Scientist: The target is a DUF4404 family protein from Paracoccaceae, possibly just one domain of it, and the binder is an antibody Fv directed at a mostly helical site.

The target sequence is: MPTQQLTSRMEHIRTRLAGPHNDIEGLHDAVQILIEDLKRHHDAVPTDLRMAVDELEAEILEAFHDNLPV

The starting antibody is: VH: EVQLVQSGAEVKKPGASVKVSCKASGYTFTKYLIHWVRQAPGQGLEWIGGILPRRGRAKYRQKFQGRVTMTADTSTSTVYMELSSLRSEDTAVYYCARLLFKYRSLLSDLNSVVWGQGTLVTVSS VL: DVQVTQSPSSLSASVGDRVTITCRSSQSLLYSRGKSYLSWYLHKPGKAPQLLIYEASNRASGVPDRFSGSGSGTDFTLTISSLQPEDFATYYCMQDYTSLYTFGQGTKVEIK

Predicted complex (target, then binder):
């Protein structure tokens, strides 16, 4: 079970992923830190968050391939 | 296990075209670029281009622009590279590869590099 | 386009030697969080290239620790601390900073 602090951070990230991606590189970095902390605490990444991260990464890949700012 | 399996060797005459296939397995085909790299005899590795299978969008080295076309078939997880107006200097081993990506996947240990086995294309009169 | 240039083009060495290969990029490959997007590959005839080093200094899985990479920005070095018989090959740097990937021209390491 994740700590209350980690649960709160996941909810914040869910909100950012659902909203406009005004700083997609910064959002990806923030998600990376969260995932590293979940792994350090042996917590699983919830399915809905996994799906949202996959969509974010698809967006980043398209921008990279098109030579657009991330 | 991630694998890229290419079609067999080809012998072509100058002026012809060749189409090499690259079938991917062991990962989500649409999440990664597929690149094409060749090595002519006595030459170094040369990047030809890359394709984003999800959108079918490809980018090519300027040298090959106008002669190369890369396509993807998501239903078969297969990428194709077609090179037209072949010349003797196009004789090379052609590789497809899943190469490193600057923004590596956060949820997968599948950030490794994978190469196909190579396809020899020989262009001779 | 980003150019990457290797030095030397070839070298002769004996088993046990320390080997150093350099790679210079026409523009900085340094990105956020201090990462430089320069990779090193080993290539032998008849085999697919093998990744040795990524992000300038990280060894790929299964690569012996005699291989090390260093450098940042525009100047990079691959070092083989004690050359082994299986290390006679051609080595390439590659930039993956832009979506138009570029290989260096290669460095052939030959037995003396």
């Amino acid at each position: 079970m994740p700590t209350q602090q980690l649960t709160s951070r996941m909810e914040h990230i869910r909100t950012r992923l659902a909203g406009p991606h005004n700083d997609i590189e910064g959002l990806h970095d923030a998600v990376q830190i969260l995932i590293e902390d979940l792994k350090r605490h042996h917590d699983a990444v919830p399915t809905d968050l996994r799906m949202a991260v996959d969509e974010l990464e698809a967006e980043i890949l398209e921008a990279f391939h098109d030579n657009l700012p991330v | 296990e991630v694998q890229l399996v290419q079609s067999g060797a080809e012998v072509k005459k100058p002026g012809a075209s060749v189409k090499v296939s690259c079938k991917a397995s062991g990962y989500t085909f649409t999440k990664y670029l597929i690149h094409w790299v060749r090595q002519a005899p006595g030459q170094g590795l040369e990047w030809i281009g890359g394709i984003l299978p999800r959108r079918g969008r490809a980018k090519y080295r300027q040298k090959f622009q106008g002669r190369v076309t890369m396509t993807a078939d998501t239903s078969t997880s297969t990428v194709y590279m077609e090179l037209s107006s072949l010349r003797s200097e196009d004789t090379a081993v052609y590789y497809c590869a899943r190469l490193l990506f600057k923004y590596r996947s956060l949820l997968s240990d599948l950030n490794s590099v994978v190469w196909g086995q190579g396809t020899l294309v020989t262009v001779s009169s | 386009d980003v150019q990457v240039t290797q030095s030397p083009s070839s070298l002769s060495a004996s088993v046990g030697d320390r080997v150093t290969i350099t790679c210079r990029s026409s523009q900085s490959l340094l990105y956020s969080r201090g990462k430089s997007y320069l990779s090193w590959y080993l290539h032998k005839p008849g085999k697919a290239p093998q990744l040795l080093i990524y992000e300038a200094s990280n060894r790929a899985s299964g690569v012996p620790d005699r291989f090390s990479g260093s450098g940042s920005g525009t100047d990079f070095t691959l070092t083989i601390s004690s050359l082994q018989p299986e290390d006679f090959a051609t080595y390439y740097c590659m930039q993956d900073y832009t979506s138009l990937y570029t290989f260096g021209q290669g460095t052939k390491v030959e037995i003396k």

With each chain numbered sequentially, not by an antibody scheme, how do they meet?

Colleague: Every structure and binding effect here is inferred by computation rather than observed. Heavy-chain Leu33, Leu52 and Phe101 cover a patch around target Ile60, Leu61, Phe64 and His65. Heavy-chain lysine and arginine side chains pair with target Asp54, Glu62 and Asp66. CDR-H3 reaches across to target Ile35, and CDR-L1 meets target Glu25.

Scientist: Should heavy-chain Phe101 to Ile, in CDR-H3, go into affinity maturation?

Colleague: It's optional; predicted binding seems unaffected. The ring lies against target Ile60, Leu61 and Phe64, and isoleucine keeps the latter two, so a smaller hydrophobic group appears sufficient. The starting design remains the reference, the one each candidate is built on and compared with.

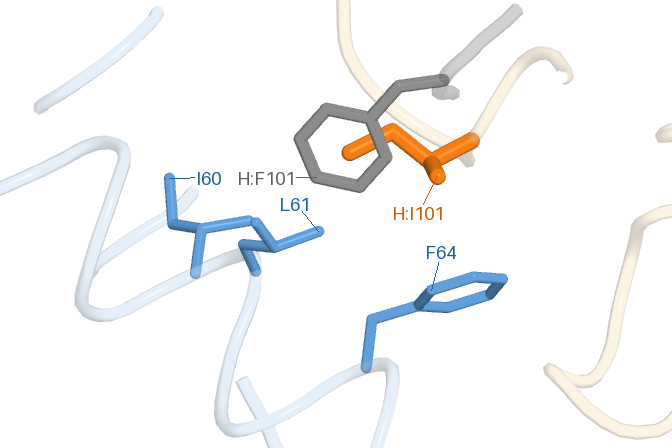
Heavy-chain Phe101 to Ile, with the old side chain in gray, the new in orange, and target Ile60, Leu61 and Phe64 in blue. Dashes in these pictures mark polar contacts in a single prediction; the description keeps to bonds found in a majority of the models.

Scientist: Is binding better after heavy-chain Tyr32 to Asn, in CDR-H1, or not?

Colleague: Not better; it's predicted to be unchanged. Either residue only grazes target Leu61, which may be why the ring is dispensable. Tyrosine stays.

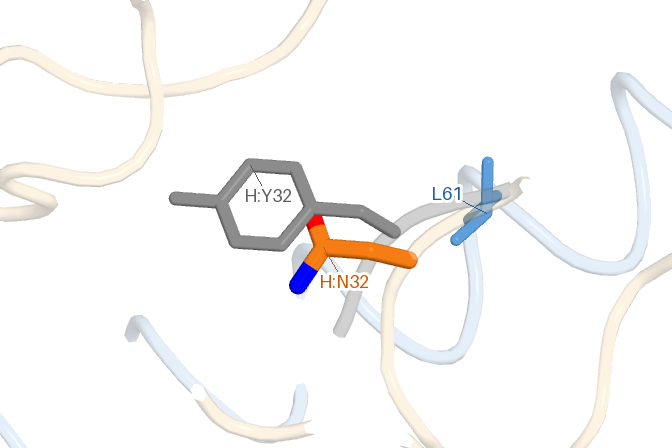
Heavy-chain Tyr32 to Asn, beside target Leu61.

Scientist: Are heavy-chain Leu52 to Val and Tyr103 to Ile, together, predicted to strengthen or weaken binding?

Colleague: Neither; predicted binding stays about the same. In CDR-H2, leucine touches target Leu61, Glu62 and His65, while the shorter valine reaches only His65. In CDR-H3, isoleucine keeps tyrosine's contact with target Ile60 and trades Val70 for His28 and Glu57. Losses and gains may cancel, and neither mutation is kept.

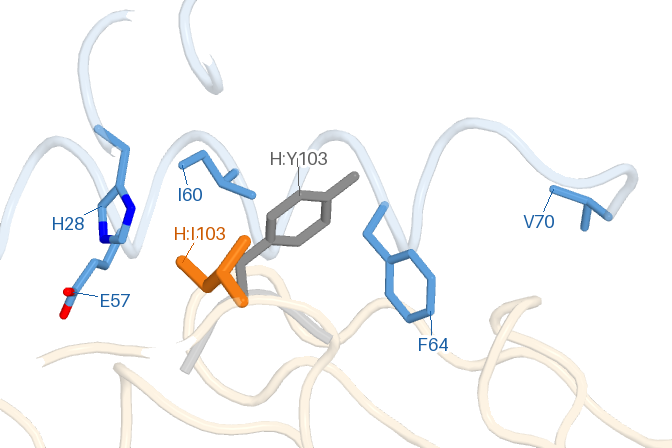
Heavy-chain Tyr103 to Ile, among target His28, Glu57, Ile60, Phe64 and Val70.

Scientist: Would heavy-chain Leu107 to Gly make a stronger or a weaker candidate?

Colleague: Neither; it seems equivalent in the predictions. This CDR-H3 leucine rests on target Ile35, Val45, Arg50 and Val53, whereas glycine merely brushes Gln32. A salt bridge appears between light-chain Arg33 and target Glu25, but the contacts don't really explain why losing so much packing is tolerated. The reference keeps leucine.

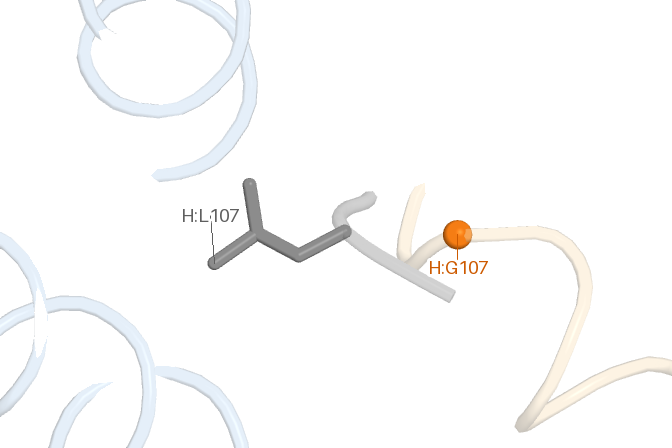
Heavy-chain Leu107 to Gly, with the old binder laid onto the new pose and no target residue near enough to draw.

Scientist: Does heavy-chain Lys102 to Val, also in CDR-H3, strengthen the antibody's hold?

Colleague: No, modelled binding stays roughly where it is. Both side chains lean on target Phe64, suggesting that valine can stand in for lysine's hydrocarbon stem. The mutation isn't adopted.

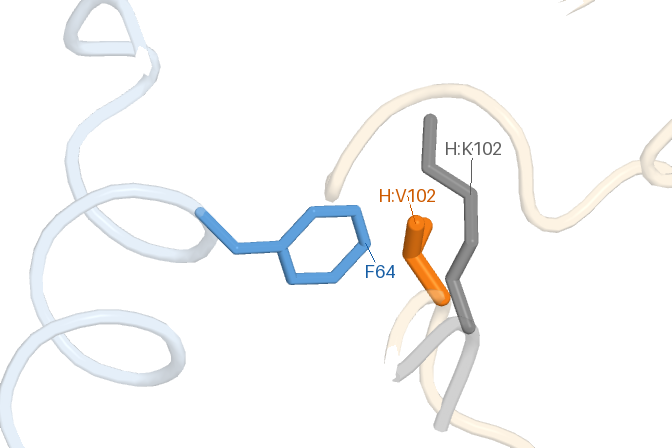
Heavy-chain Lys102 to Val, next to target Phe64.

Scientist: Can a candidate with heavy-chain Lys102 to Arg and Arg104 to Pro out-bind the reference?

Colleague: Yes, it's predicted to, and it becomes the new reference. Arginine at 102 preserves the contact with target Phe64. At 104, the old arginine skims target His28, Gln32 and Glu57, and proline skims just the first two. The backbone of heavy-chain Leu106 gains a hydrogen bond to target Lys39. Proline restricts backbone motion and might settle CDR-H3 into a useful shape, but neither mutation can be credited alone.

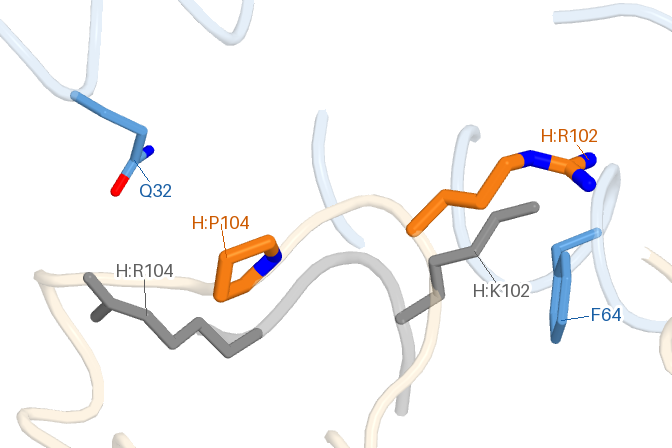
Heavy-chain Lys102 to Arg and Arg104 to Pro, with target Gln32 and Phe64.

Scientist: Does heavy-chain Tyr32 to His belong in affinity maturation?

Colleague: It's optional; computed binding looks unaffected. Histidine, like tyrosine and asparagine, sits at the fringe of target Leu61, so this position seems to contribute little directly. The reference is unchanged.

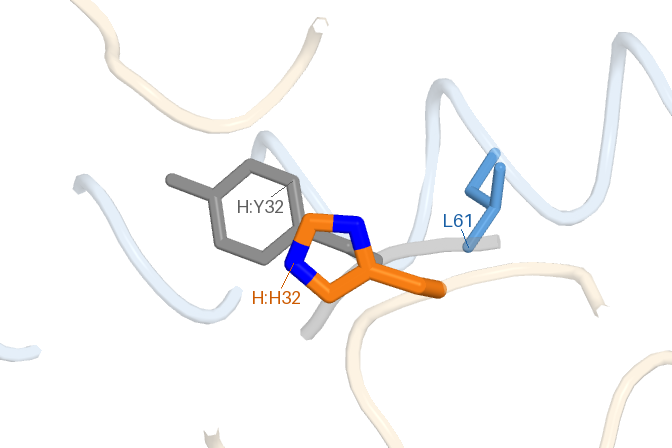
Heavy-chain Tyr32 to His, beside target Leu61.

Scientist: Is binding any better after heavy-chain Leu106 to Ile?

Colleague: No better; the prediction is unchanged. In the reference, this CDR-H3 leucine contacts target Gln32, Ile35 and Glu36, with backbone hydrogen bonds to Gln32 and Lys39. Isoleucine nestles among target His28, Val31, Gln32, Ile35 and Val53, and its backbone bonds to Glu57 instead. The surface apparently accepts either branched hydrophobic residue. Leucine remains.

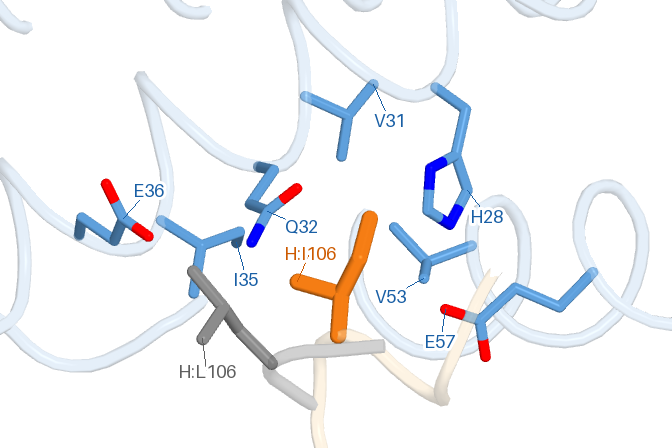
Heavy-chain Leu106 to Ile, among target His28, Val31, Gln32, Ile35, Glu36, Val53 and Glu57.

Scientist: Is heavy-chain Arg102 to Trp predicted to strengthen or weaken binding?

Colleague: It's predicted to weaken it, so arginine stays. Arginine lies against target Phe64, but the tryptophan candidate can't be placed reliably, leaving its contacts unknown. Since lysine, valine and arginine all fit, the bulky, rigid rings may be hard to accommodate, though that is only an inference.

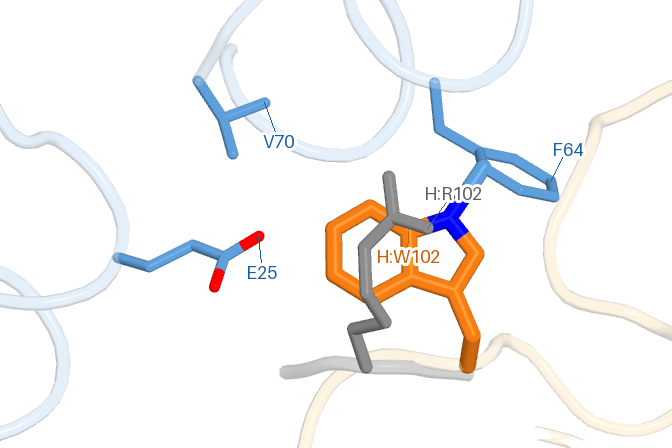
Heavy-chain Arg102 to Trp, with target Glu25, Phe64 and Val70.

Scientist: Would light-chain Ser32 to Ile, in CDR-L1, give a stronger or a weaker candidate?

Colleague: Neither; it's expected to be equivalent. Serine's hydroxyl hydrogen-bonds to target Glu25, which isoleucine hardly reaches. Meanwhile, heavy-chain Lys31 gains a salt bridge to target Glu57, so the lost bond may be either minor or offset. Serine is retained.

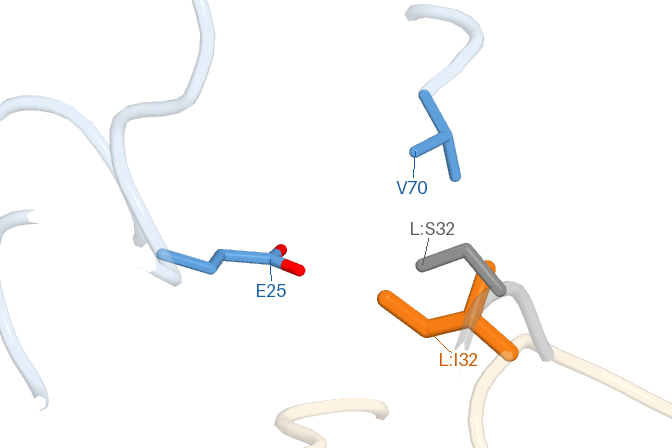
Light-chain Ser32 to Ile, with target Glu25 and Val70.

Scientist: Does light-chain Arg33 to Asn, in the same loop, tighten the hold on the target?

Colleague: No, predicted binding stays about level. Arginine packs against target Asp29 and forms a salt bridge with it, while the short, neutral asparagine makes no lasting contact. Heavy-chain Lys31 again picks up target Glu57, which might compensate. Arginine stays.

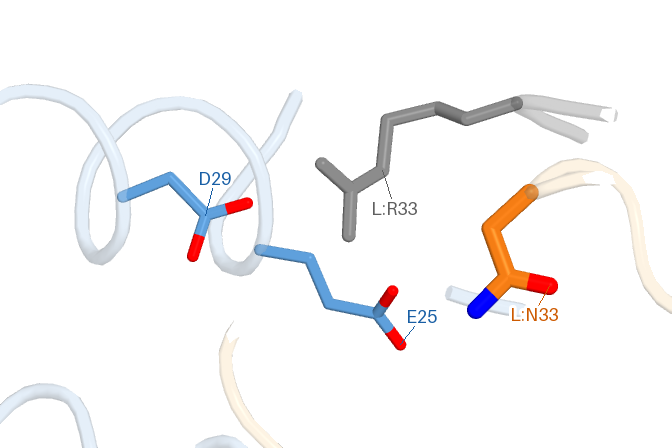
Light-chain Arg33 to Asn, with target Glu25 and Asp29.

Scientist: Can heavy-chain Lys59 to Arg, combined with light-chain Arg33 to His, out-bind the reference?

Colleague: No, the prediction is a tie. At heavy-chain 59, in CDR-H2, both basic residues rest on target His65 and hydrogen-bond to its backbone. The light-chain histidine gives up the salt bridge to target Asp29, another sign that this bridge may be dispensable. Neither mutation goes forward.

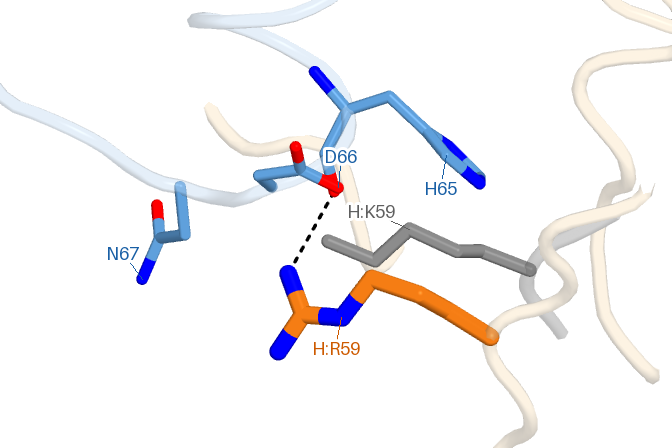
Heavy-chain Lys59 to Arg, near target His65, Asp66 and Asn67.

Scientist: Should heavy-chain Tyr103 to Ile go into affinity maturation on its own?

Colleague: It's optional; modelled binding seems unaffected. Tyrosine now touches target Glu25, Ile60 and Val70, and isoleucine exchanges Val70 for His28. One uncharged packing group seems as good as the other, and the reference keeps tyrosine.

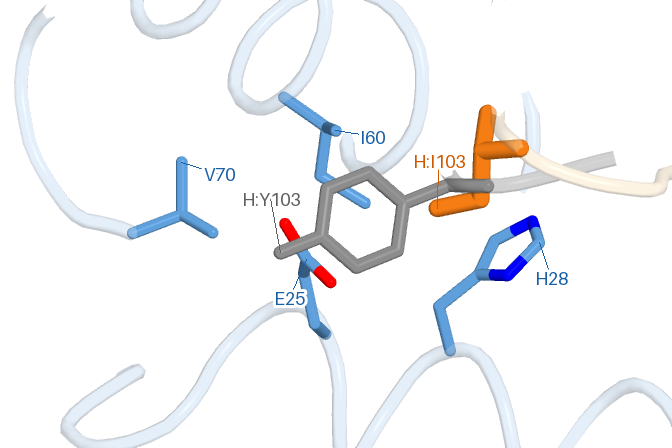
Heavy-chain Tyr103 to Ile, among target Glu25, His28, Ile60 and Val70.

Scientist: Is binding better after heavy-chain Leu110 to Asp, or not?

Colleague: Better, yes, by prediction, and this candidate becomes the reference. Neither residue at this CDR-H3 position has a persistent contact with the target. Elsewhere, heavy-chain Tyr103 gains packing against target His28, the heavy-chain Pro104 backbone gains a hydrogen bond to that histidine, and heavy-chain Arg54 meets target Ala58. Hydrogen bonds from heavy-chain Leu106 to target Lys39 and from light-chain Ser99 to target His65 disappear. The effect looks indirect, perhaps through loop shape, but the contacts don't establish a cause.

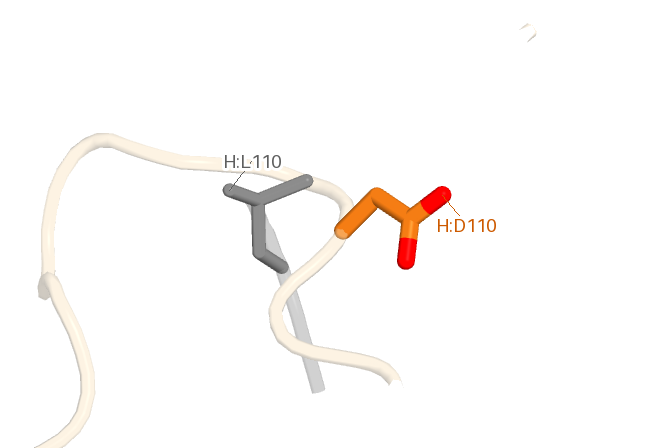
Heavy-chain Leu110 to Asp, with no target residue near enough to draw.

Scientist: Is heavy-chain Pro104 to Lys, with light-chain Tyr97 to Val, predicted to strengthen or weaken binding?

Colleague: It's predicted to weaken it, so both are left out. Lysine keeps proline's backbone hydrogen bond to target His28, and in CDR-L3 both tyrosine and valine only graze target Phe64. Heavy-chain Ser105 loses its hydrogen bond to target Glu57, but that also happens in candidates that tie. A looser CDR-H3 or lost support from the light-chain ring could be responsible; this pair can't separate the two.

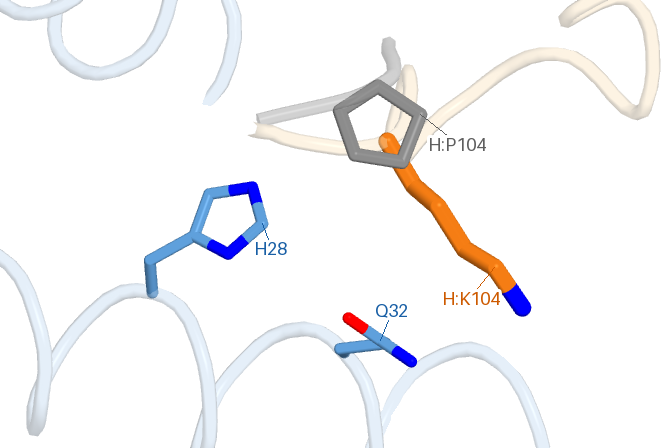
Heavy-chain Pro104 to Lys, beside target His28 and Gln32.

Scientist: Would heavy-chain Tyr103 to Lys be a stronger or a weaker candidate?

Colleague: Stronger, the predictions suggest, and it becomes the reference. Tyrosine lies against target Glu25, His28 and Ile60. Lysine keeps only Glu25 of these but adds a salt bridge to target Asp29. Neighbouring heavy-chain Arg102 gains a salt bridge to target Glu25, while light-chain Ser32 and Arg33 lose contacts with that glutamate. Since isoleucine only ties here, positive charge facing these two acids is the likely advantage.

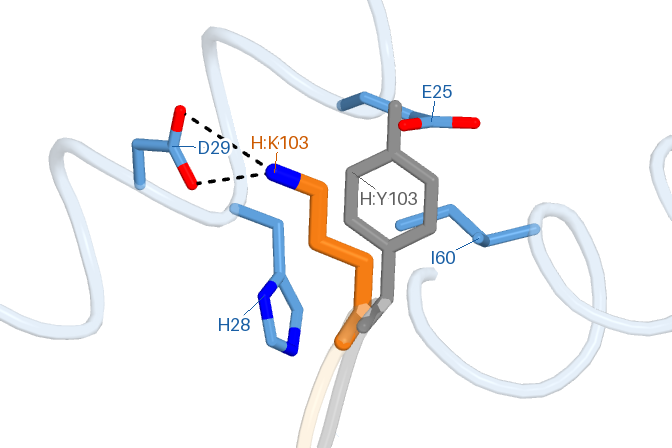
Heavy-chain Tyr103 to Lys, among target Glu25, His28, Asp29 and Ile60.

Scientist: Which design comes out best overall?

Colleague: The one carrying heavy-chain Lys102 to Arg, Tyr103 to Lys, Arg104 to Pro and Leu110 to Asp, all in CDR-H3. It's predicted to bind far better than the start, with moderate confidence in the modelled interface.

Its sequence is: VH: EVQLVQSGAEVKKPGASVKVSCKASGYTFTKYLIHWVRQAPGQGLEWIGGILPRRGRAKYRQKFQGRVTMTADTSTSTVYMELSSLRSEDTAVYYCARLLFRKPSLLSDDNSVVWGQGTLVTVSS VL: DVQVTQSPSSLSASVGDRVTITCRSSQSLLYSRGKSYLSWYLHKPGKAPQLLIYEASNRASGVPDRFSGSGSGTDFTLTISSLQPEDFATYYCMQDYTSLYTFGQGTKVEIK

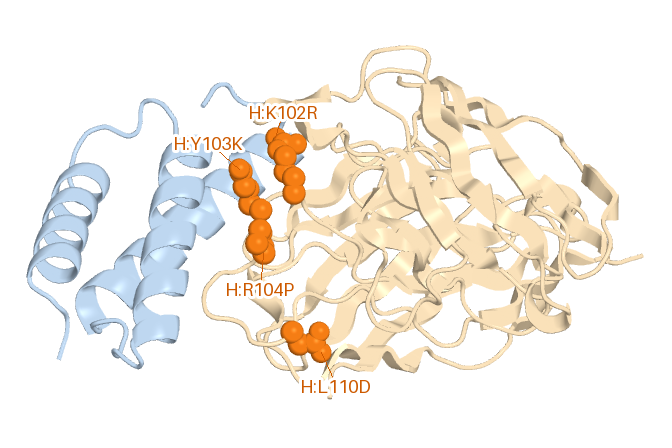
The whole final complex, with the target in pale blue, the binder in pale orange and the side chains that differ from the start as orange spheres.

Scientist: So what does this target want from a binder?

Colleague: The predictions favor hydrophobic packing bordered by positive charge. Heavy-chain Leu33, Leu52 and Phe101, with light-chain Ser99 and Tyr101, cover the patch around target Leu61, Phe64 and His65. Heavy-chain Leu106 covers target Val31, Ile35 and Val53. Isoleucine serves about as well at heavy-chain 101 or 106. Heavy-chain Lys31, Arg55 and Arg57 pair with target Asp54, Glu62 and Asp66, though no mutation tests them.

In CDR-H3, the predictions favor lysine at heavy-chain 103, facing target Glu25 and Asp29, arginine at 102 together with proline at 104, and aspartate at 110, despite its lack of steady contact. They argue against tryptophan at heavy-chain 102, and against combining heavy-chain Lys104 with light-chain Val97. Exchanging similar side chains brings little predicted gain by itself; well-placed charge, and possibly the shape of CDR-H3, seems to matter more.